# A two-helix minibinder against a Bacillus DJ-1/PfpI family protein

The binder covers a largely nonpolar surface of this Bacillus DJ-1/PfpI family protein, formed by a helix and neighbouring strands and bordered by loops with charged residues. All complexes are computer models, and all binding outcomes are predictions rather than measurements.

Target: MKFQVVLFDRFDLMDALAPYDVFHVASALSPEEVIVELVTVEGKRLVKSGVNGVRIEATGILDPTAEGVILIPGSAGDSYDDGPNSVVNRLKKASETELKTVLHQAAHNPNITLNTVCVGANLLGMIGLLNGRYASTHFMWMGALPKMGATPVHARIVDDGYLVSNSS

Starting binder: SKKKMKEFREPYVQAMSYFSDAMEGLREARDDDDDDDAIEKVVEAREKMEKALVEAIRRLEESQ

Predicted complex (target, then binder):
């Protein structure tokens, strides 16, 4: 099985690297073969995070056919506007990449658990994956979920059976 | 199959609940540098997350 932590330009460091670290520890403690990887839709590259431009190396390409987990972090940026460095604009840029196509494919794979962290749920909403679903996101962005066809649930974690969404 | 992913997903969701507990503890510790209870919460939540993930992996392998 594979844990794929998705990176994209201006991703939130903690949303991605905190679960990545724990997935790696769990892999090391398990007798089973478990792959844990930082991935992009473009493959191996340095990815500029949204936190002071810290660059993190992704080592693989996002595979929507690999049994396991695909974890989608949020973006980091300015929270109170929609300028070029805003959370919203950085999510929009991610939604306009091959992430849209690949995540739609992953969403129809019964062997994959999609998990969003923070505003990662809003990214799924922007690409049309939240219609008729229950989800949670970062508290500042809960109001956007109904506009994307989702029913917001005020909880730290929501399992819709289709998507697992963490508010933080 | 849907059944094997359900067996995996249950302990996985529990692990991600502990992840949220750990993130809460980090925020509390940042807001109060001397909050030993917040630091202990982070350590405990991380350990529980690790154990739940190992169980999720184990259940998935058994369902194959």
């Amino acid at each position: 099985m594979k844990f794929q932590v998705v990176l994209f330009d201006r991703f939130d460091l903690m949303d991605a690297l905190a679960p990545y670290d724990v997935f790696h520890v769990a892999s090391a403690l398990s007798p089973e073969e478990v792959i844990v990887e930082l991935v992009t839709v473009e493959g191996k590259r340095l990815v500029k995070s949204g936190v002071n431009g810290v660059r993190i190396e992704a080592t693989g390409i996002l595979d929507p056919t690999a049994e396991g987990v695909i974890l989608i972090p949020g973006s980091a940026g300015d929270s109170y506007d929609d300028g070029p460095n805003s959370v919203v604009n950085r999510l929009k840029k991610a939604s306009e990449t091959e992430l849209k196509t690949v995540l739609h494919q992953a969403a129809h794979n019964p062997n994959i658990t999609l998990n969003t962290v923070c505003v990662g749920a809003n990214l799924l909403g922007m690409i049309g994956l939240l219609n008729g679903r229950y989800a949670s996101t970062h508290f500042m962005w809960m109001g956007a979920l109904p506009k994307m066809g989702a029913t917001p649930v005020h909880a730290r974690i929501v399992d819709d059976g289709y998507l697992v969404s963490n508010s933080s | 199959s849907k059944k094997k992913m359900k067996e995996f997903r249950e302990p996985y969701v529990q692990a991600m609940s502990y992840f949220s507990d750990a993130m809460e503890g980090l925020r509390e510790a940042r807001d109060d540098d001397d909050d030993d209870d917040a630091i202990e919460k982070v350590v405990e939540a991380r350990e529980k997350m690790e154990k739940a993930l190992v169980e999720a992996i184990r259940r998935l392998e058994e369902s194959q």

Each trial mutates the best design so far and is compared with it. Mutated residues belong to the binder, and their contact partners to the target.

## The hydrophobic patch and its rim

Trial 1 combines Lys4Asn, Tyr12Phe and Val54Phe. Lys4 forms a salt bridge with target Glu67, Tyr12 lies among Phe3, Phe23 and Val69 and hydrogen-bonds to Asn115, and Val54 touches Ala26 and Leu29. Carrying these mutations, the binder is predicted to attach far less firmly. Phe54 shifts toward Ser30, and both the salt bridge and the hydrogen bond vanish, losses that may explain the drop.

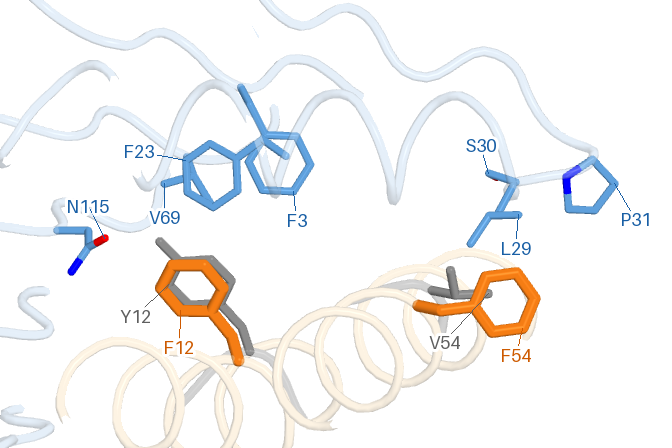
Tyr12Phe and Val54Phe near target Phe23, Leu29 and Asn115, with old side chains gray, new ones orange and target residues blue. Here and below, any dashes link polar atoms that lie close in one sampled model; the text follows the consensus of the predictions, so the two can differ.

Trial 2 makes Met49Leu and Glu61Lys. Met49 touches target Val22, and Glu61 sits against the like-charged Glu32. Under this pair, predicted binding is worse. Both new residues keep the same partners, and Lys61 forms no salt bridge, so the contacts leave the decline unexplained.

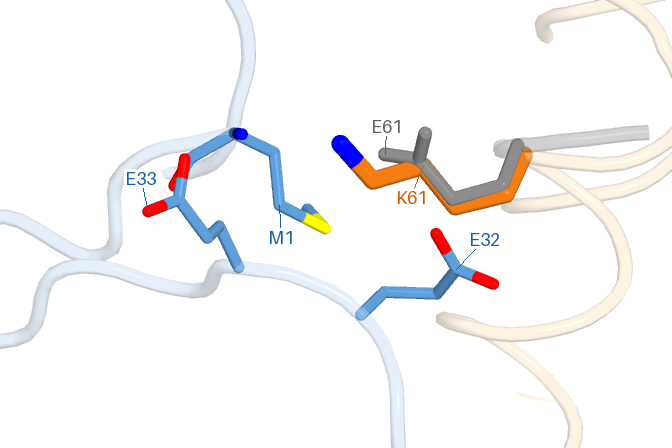
Glu61Lys near target Glu32 and Glu33.

Trial 3 introduces Arg9Asn and Glu50Ile. Arg9 forms a salt bridge with target Asp159 and a hydrogen bond to the Gly161 backbone, while Glu50 rests on Val25. The models suggest a better binder, and both mutations are kept. Asn9 hydrogen-bonds to Thr113 instead, and Ile50 stays on Val25, a nonpolar neighbour that plausibly suits it better than it does a carboxylate.

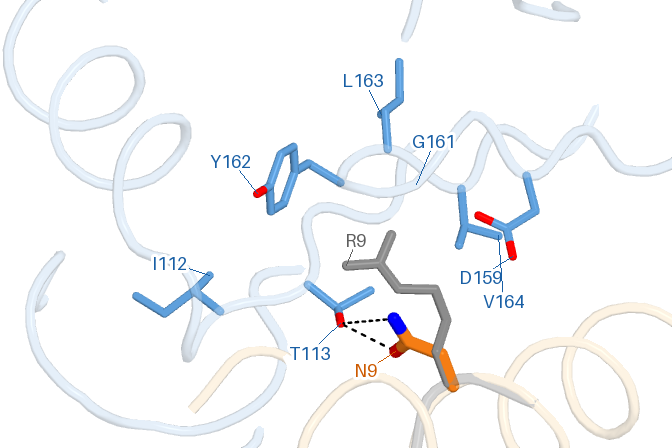
Arg9Asn near target Thr113, Asp159 and Gly161.

## The Arg156 flank and the target helix

Trial 4 makes Ser17Arg, Lys41Gln and Lys51Glu. Ser17 grazes target Arg156 and Ile157, and neither lysine has a lasting contact. For this set, computed binding is about steady, and it is not adopted. Arg17 reaches Ile157, but binder Met16 and Ser20 lose their hydrogen bonds to Asn166, perhaps cancelling any gain.

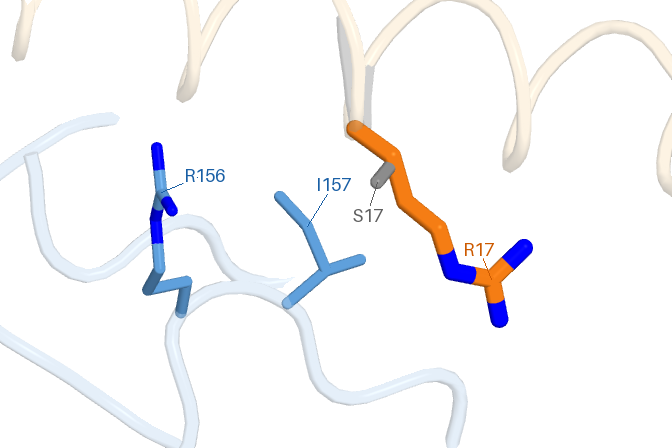
Ser17Arg beside target Arg156 and Ile157.

Trial 5 pairs Arg46Tyr with Ile50Met. Arg46 forms a salt bridge with target Asp21, and Ile50 touches Val25. With these mutations, the binder is expected to attach less firmly. Met50 spreads across Val22, Val25, Ala26 and Leu29, while Tyr46 only brushes Val25. The wider nonpolar contact may not repay the lost charge pair.

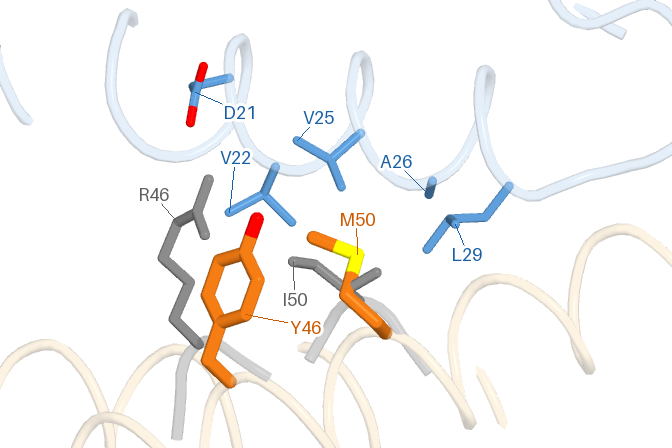
Ile50Met and Arg46Tyr near target Asp21, Val22 and Val25.

Trial 6 makes Ser20Ala and Glu61Gly. Ser20 touches target Arg156 and hydrogen-bonds to Asn166, and Glu61 touches Glu32. Under these changes, modelled binding is essentially unaffected, and the best design so far stands. Ala20 still meets Arg156 and Gly61 nearly leaves Glu32, suggesting that the serine hydroxyl and the glutamate are dispensable.

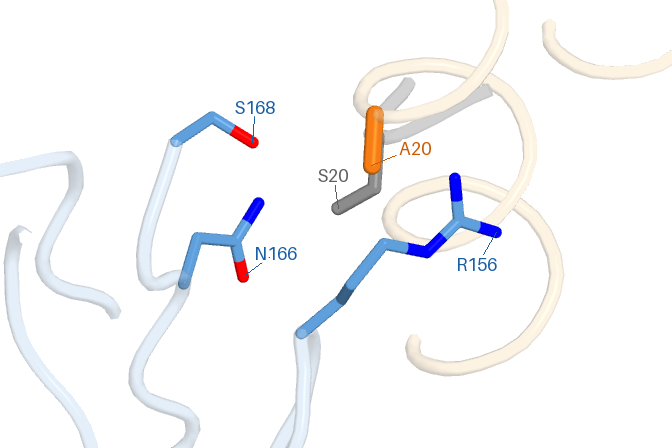
Ser20Ala near target Arg156 and Asn166.

## The strand face and the helix packed beside it

Trial 7 combines Phe8Trp, Tyr12Leu and Asp21Tyr. Phe8 touches target Met1, Phe3 and Val69, Tyr12 bonds to Asn115 from the same patch, and binder Asp21 pairs with Arg156. The prediction is a far worse binder. The model cannot place it reliably, so the new contacts are unknown, though altering both aromatics while removing a salt bridge is a plausible cause.

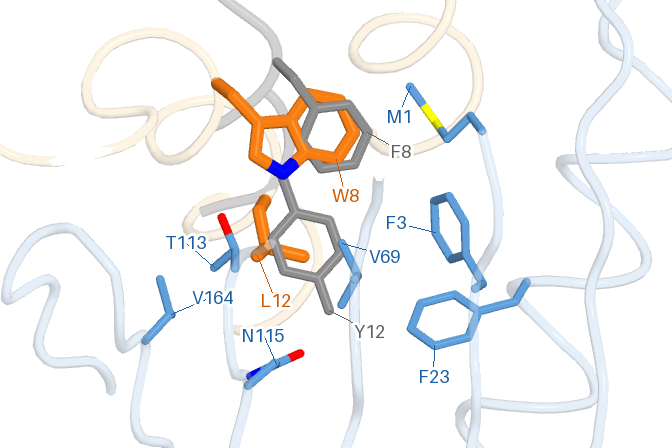
Tyr12Leu and Phe8Trp near target Phe3, Val69 and Asn115.

Trial 8 makes Ser1Asp, Val13Ile and Ile57Met. The Ser1 backbone hydrogen-bonds to target Asn111, Val13 touches Asp159 and Val164, and Ile57 nestles among residues including Phe3, Ser30, Glu32 and Val34. For this combination, predicted binding is lower. Ile13 keeps its partners, Asp1 loses its bond, and Met57 trades Glu32 for Ser27. The lost bond or the more flexible methionine could be responsible.

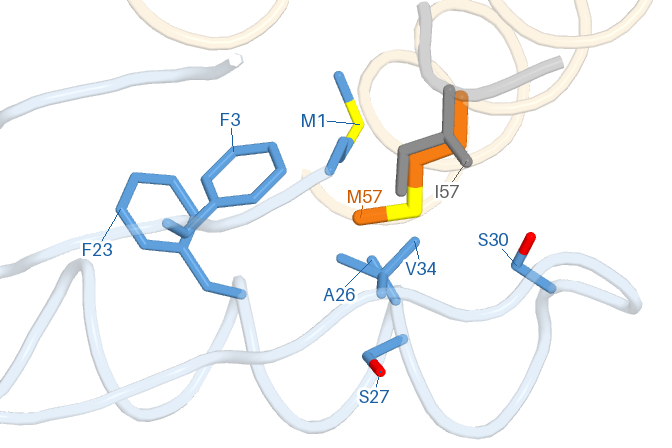
Ile57Met among target Phe3, Ser27, Ser30 and Val34.

Trial 9 introduces Lys2Gln, Ser17Arg and Leu53Val. Lys2 skims target Pro110 and Tyr162, Ser17 skims Arg156 and Ile157, and Leu53 touches Val22, Phe23 and Ala26. Carrying these mutations, the binder is predicted to attach more firmly, and all are retained. Gln2 remains peripheral, Arg17 meets Ile157, and Val53 exchanges Val22 for Phe3. Since the set containing Arg17 is neutral in trial 4, a closer fit of the smaller valine is a reasonable but unisolated explanation.

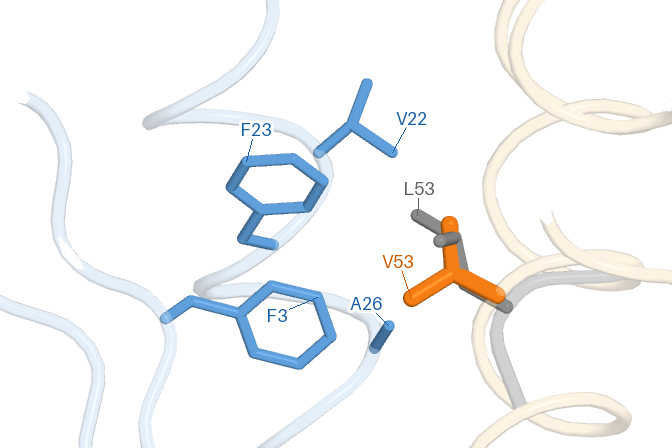
Leu53Val among target Phe3, Val22, Phe23 and Ala26.

## The bordering loops and the binder's outer face

Trial 10 makes Asn9His, Ser20Ala and Leu60Ala. Asn9 hydrogen-bonds to target Thr113, Ser20 touches Arg156 and now bonds to Ser168, and Leu60 touches Met1 and Glu67. Under these mutations, computed binding is better, and all are carried forward. His9 hydrogen-bonds to Asp159 and touches Gly161, Ala20 stays on Arg156, and Ala60 largely withdraws. The backbones of binder Ser1 and Gln2 gain bonds to Glu67 and Asn111, so better seating of the N-terminus may contribute alongside His9.

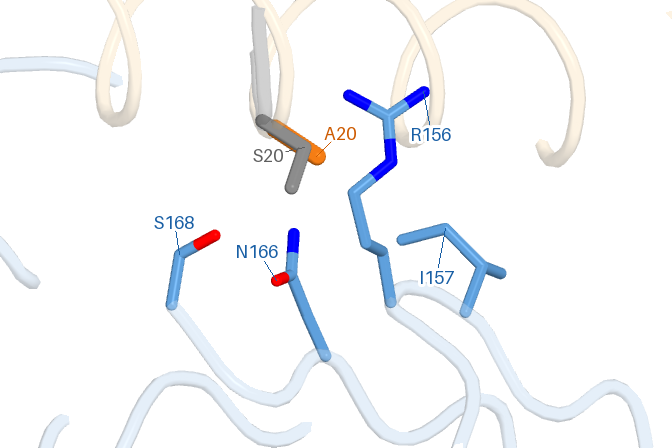
Ser20Ala near target Arg156, Asn166 and Ser168.

Trial 11 combines Glu7Ala, Asp33Lys and Ile39Leu, at positions with no persistent target contact. The models indicate a probably neutral change, which is not kept. The replacements also stay clear of the target, which likely explains the tolerance.

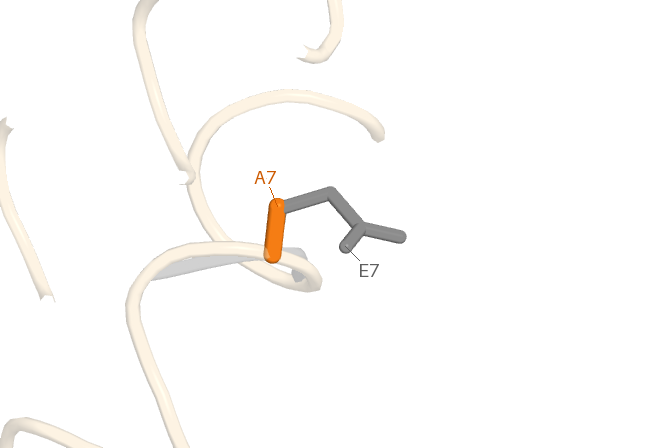
Glu7Ala, with no target residue close enough to draw.

## The nonpolar centre

Trial 12 pairs Tyr12Glu with Ile50Val. Tyr12 retains its hydrophobic neighbours and its bond to target Asn115, and Ile50 now spans Val22, Val25 and Ala26. For this pair, expected binding is lower. Val50 keeps those partners, but Glu12 touches only Val69. A charge probably fits poorly where the ring covered nonpolar surface.

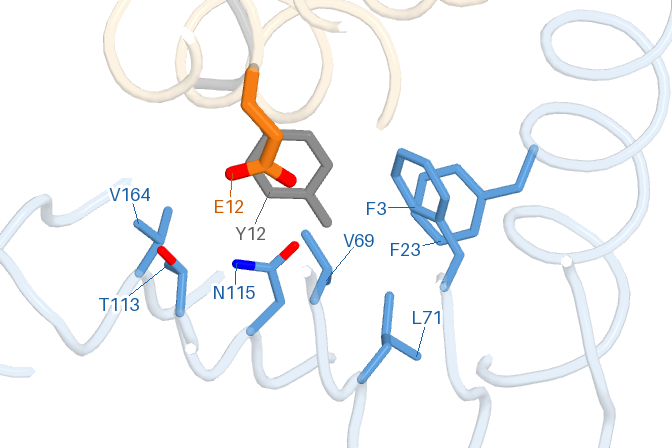
Tyr12Glu near target Phe3, Phe23, Val69 and Asn115.

Trial 13 makes Tyr18Asn, Phe19Met and Leu26Val. Phe19 rests against target Pro19, Val117 and Asn166, Leu26 grazes Met14, and Tyr18 has no stable partner. With these mutations, the binder is predicted to attach far less firmly. None of the new residues holds a contact. Losing the Phe19 ring is a likely cause, although the other changes could disturb the binder's own fold.

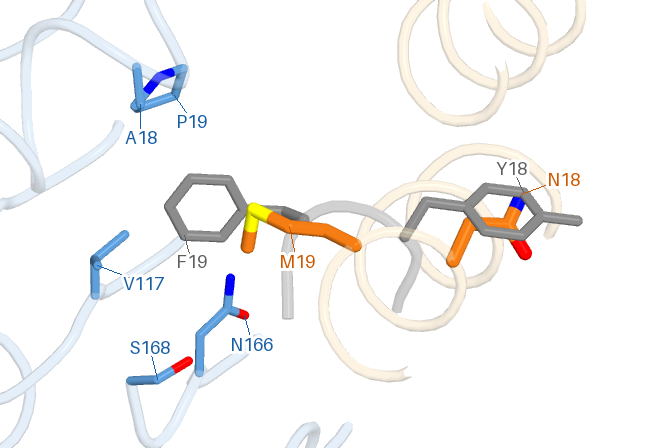
Phe19Met and Tyr18Asn, with target Pro19, Val117 and Asn166.

Trial 14 combines Lys4Leu, Arg27Pro and Ile50Thr. Lys4 pairs with target Glu67, Arg27 brushes Ser168, and Ile50 covers Val22, Val25 and Ala26. Under this set, modelled binding is worse. Leu4 touches Glu67 but cannot form a salt bridge, the polar Thr50 loses Val22, and Pro27 makes no contact and may strain its helix. Any of these could contribute.

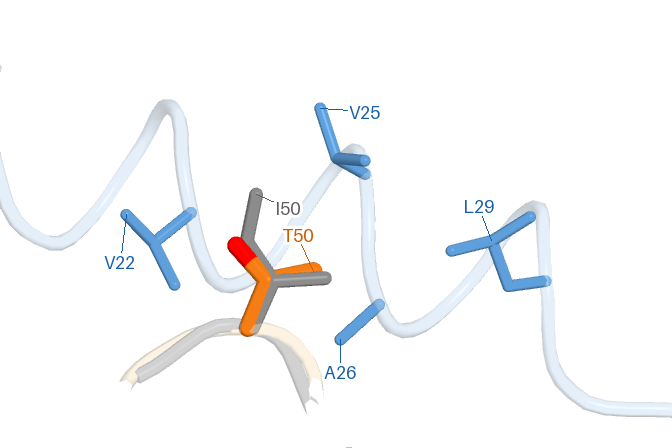
Ile50Thr near target Val22, Val25 and Ala26.

Trial 15 makes Phe19Ile and Met49Phe. Both original residues touch target Pro19, with Phe19 also reaching Val117 and Asn166, and Met49 reaching Val22. The computed result is a far worse binder. Ile19 only skims Ala18 and Asn166, and Phe49 keeps Val22 alone. Together with trial 13, this suggests that aliphatic side chains cannot fill the space of the Phe19 ring.

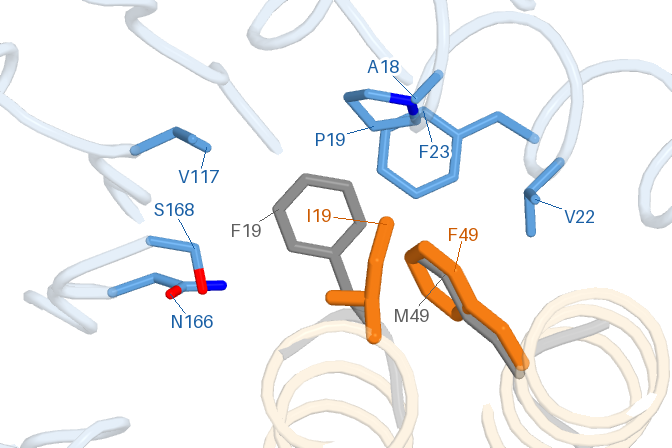
Phe19Ile and Met49Phe near target Ala18, Pro19 and Val22.

## The loops around Glu67 and Asn111

Trial 16 pairs Met5Leu with Asp21Gln. Met5 lies against target Glu67, Gly68 and Asn111, and binder Asp21 forms a salt bridge with Arg156. For these mutations, predicted binding is lower. Gln21 loses the bridge, Leu5 merely grazes Pro110 and Thr113, and binder Ser1 and Gln2 lose their backbone bonds. Methionine may help hold the N-terminus in place.

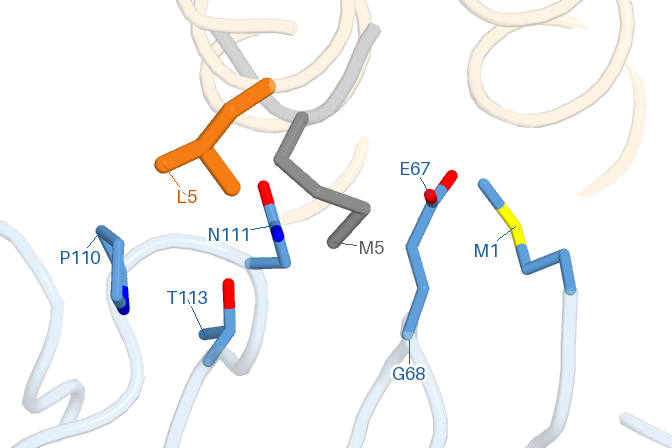
Met5Leu near target Glu67, Gly68, Pro110 and Asn111.

Trial 17 makes Met5Lys, Asp21Glu and Ala60Leu. Met5 and Asp21 have the partners just described, and Ala60 brushes target Met1. Carrying this set, the binder is expected to attach less firmly. Leu60 gains a fuller contact with Met1, but Lys5 makes only glancing contacts and the N-terminal bonds again disappear. Glu21 misses Arg156 despite its charge, so side-chain length may matter.

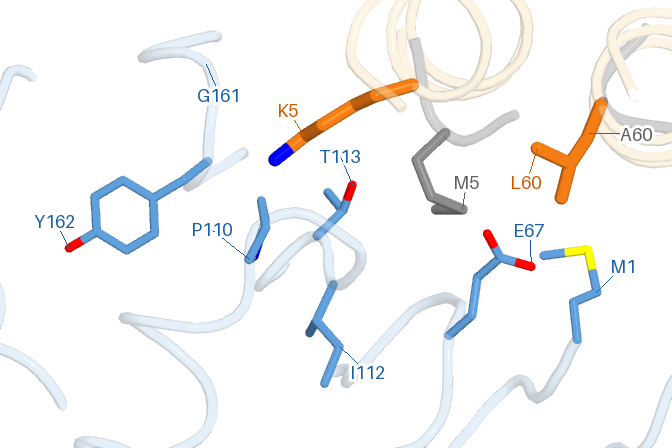
Met5Lys and Ala60Leu near target Met1, Glu67 and Pro110.

Trial 18 combines Met5Phe, Phe8Trp and Ile57Ala. Met5 touches target Glu67, Gly68 and Asn111, Phe8 touches Met1, Phe3 and Val69, and Ile57 touches Phe3, Ser30 and Val34. Under these mutations, computed binding is worse. Trp8 gains a hydrogen bond to Glu67, but it and Ala57 both leave Phe3. Phe5 has no lasting contact and the N-terminal bonds are lost, so weaker packing at both sites probably outweighs the new bond.

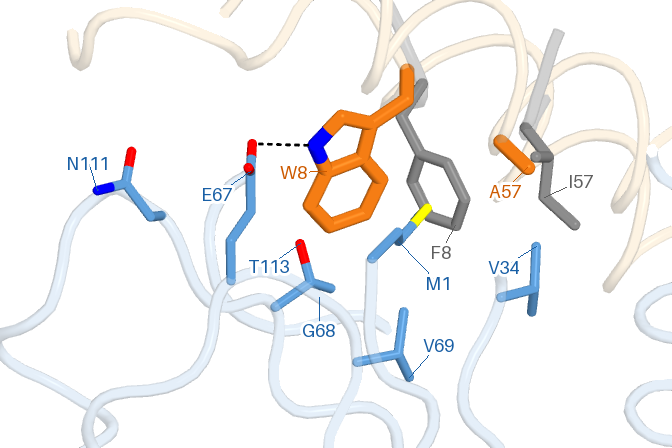
Phe8Trp and Ile57Ala near target Met1, Val34, Glu67 and Val69.

## The overall interface

The best design comes from trial 10 and carries Lys2Gln, Arg9His, Ser17Arg, Ser20Ala, Glu50Ile, Leu53Val and Leu60Ala. It is predicted to bind far better than the starting design, with a confidently modelled interface.

Final binder: SQKKMKEFHEPYVQAMRYFADAMEGLREARDDDDDDDAIEKVVEAREKMIKAVVEAIRRAEESQ

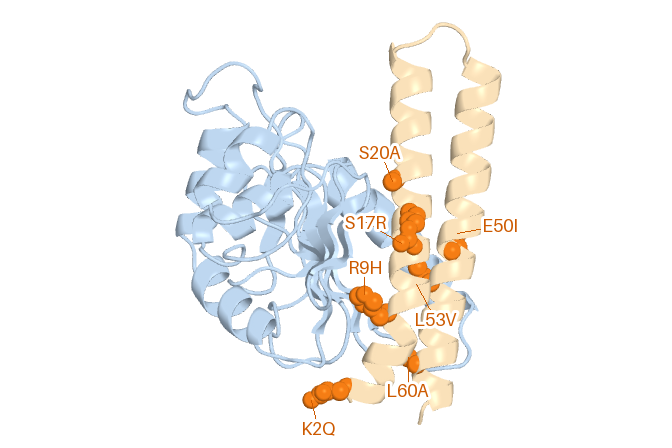
The final complex, with the target pale blue, the binder pale orange and side chains that differ from the start as orange spheres.

Because mutations come in groups, the preferences at single positions are inferences. On the binder's first helix, the predictions favor Phe8 against target Phe3 and Val69, Tyr12 with both its ring and its hydroxyl bond to Asn115, and Phe19 against Pro19 and Val117. Met5 appears to seat the N-terminus by target Glu67 and Asn111, and histidine suits position 9 beside Asp159. On the second helix, they favor moderately sized nonpolar side chains, namely Met49, Ile50, Val53, Val54 and Ile57, over the target surface from Val22 to Val34.

At the rim, the predictions favor keeping the salt bridges from binder Lys4 to target Glu67, binder Asp21 to target Arg156, and binder Arg46 to target Asp21. They disfavor replacing Met5, Tyr12 or Phe19, putting charged or polar groups on the nonpolar centre, and adding aromatic bulk at positions 8, 49 or 54. Binder positions 7, 33 and 39, away from the interface, appear tolerant of change.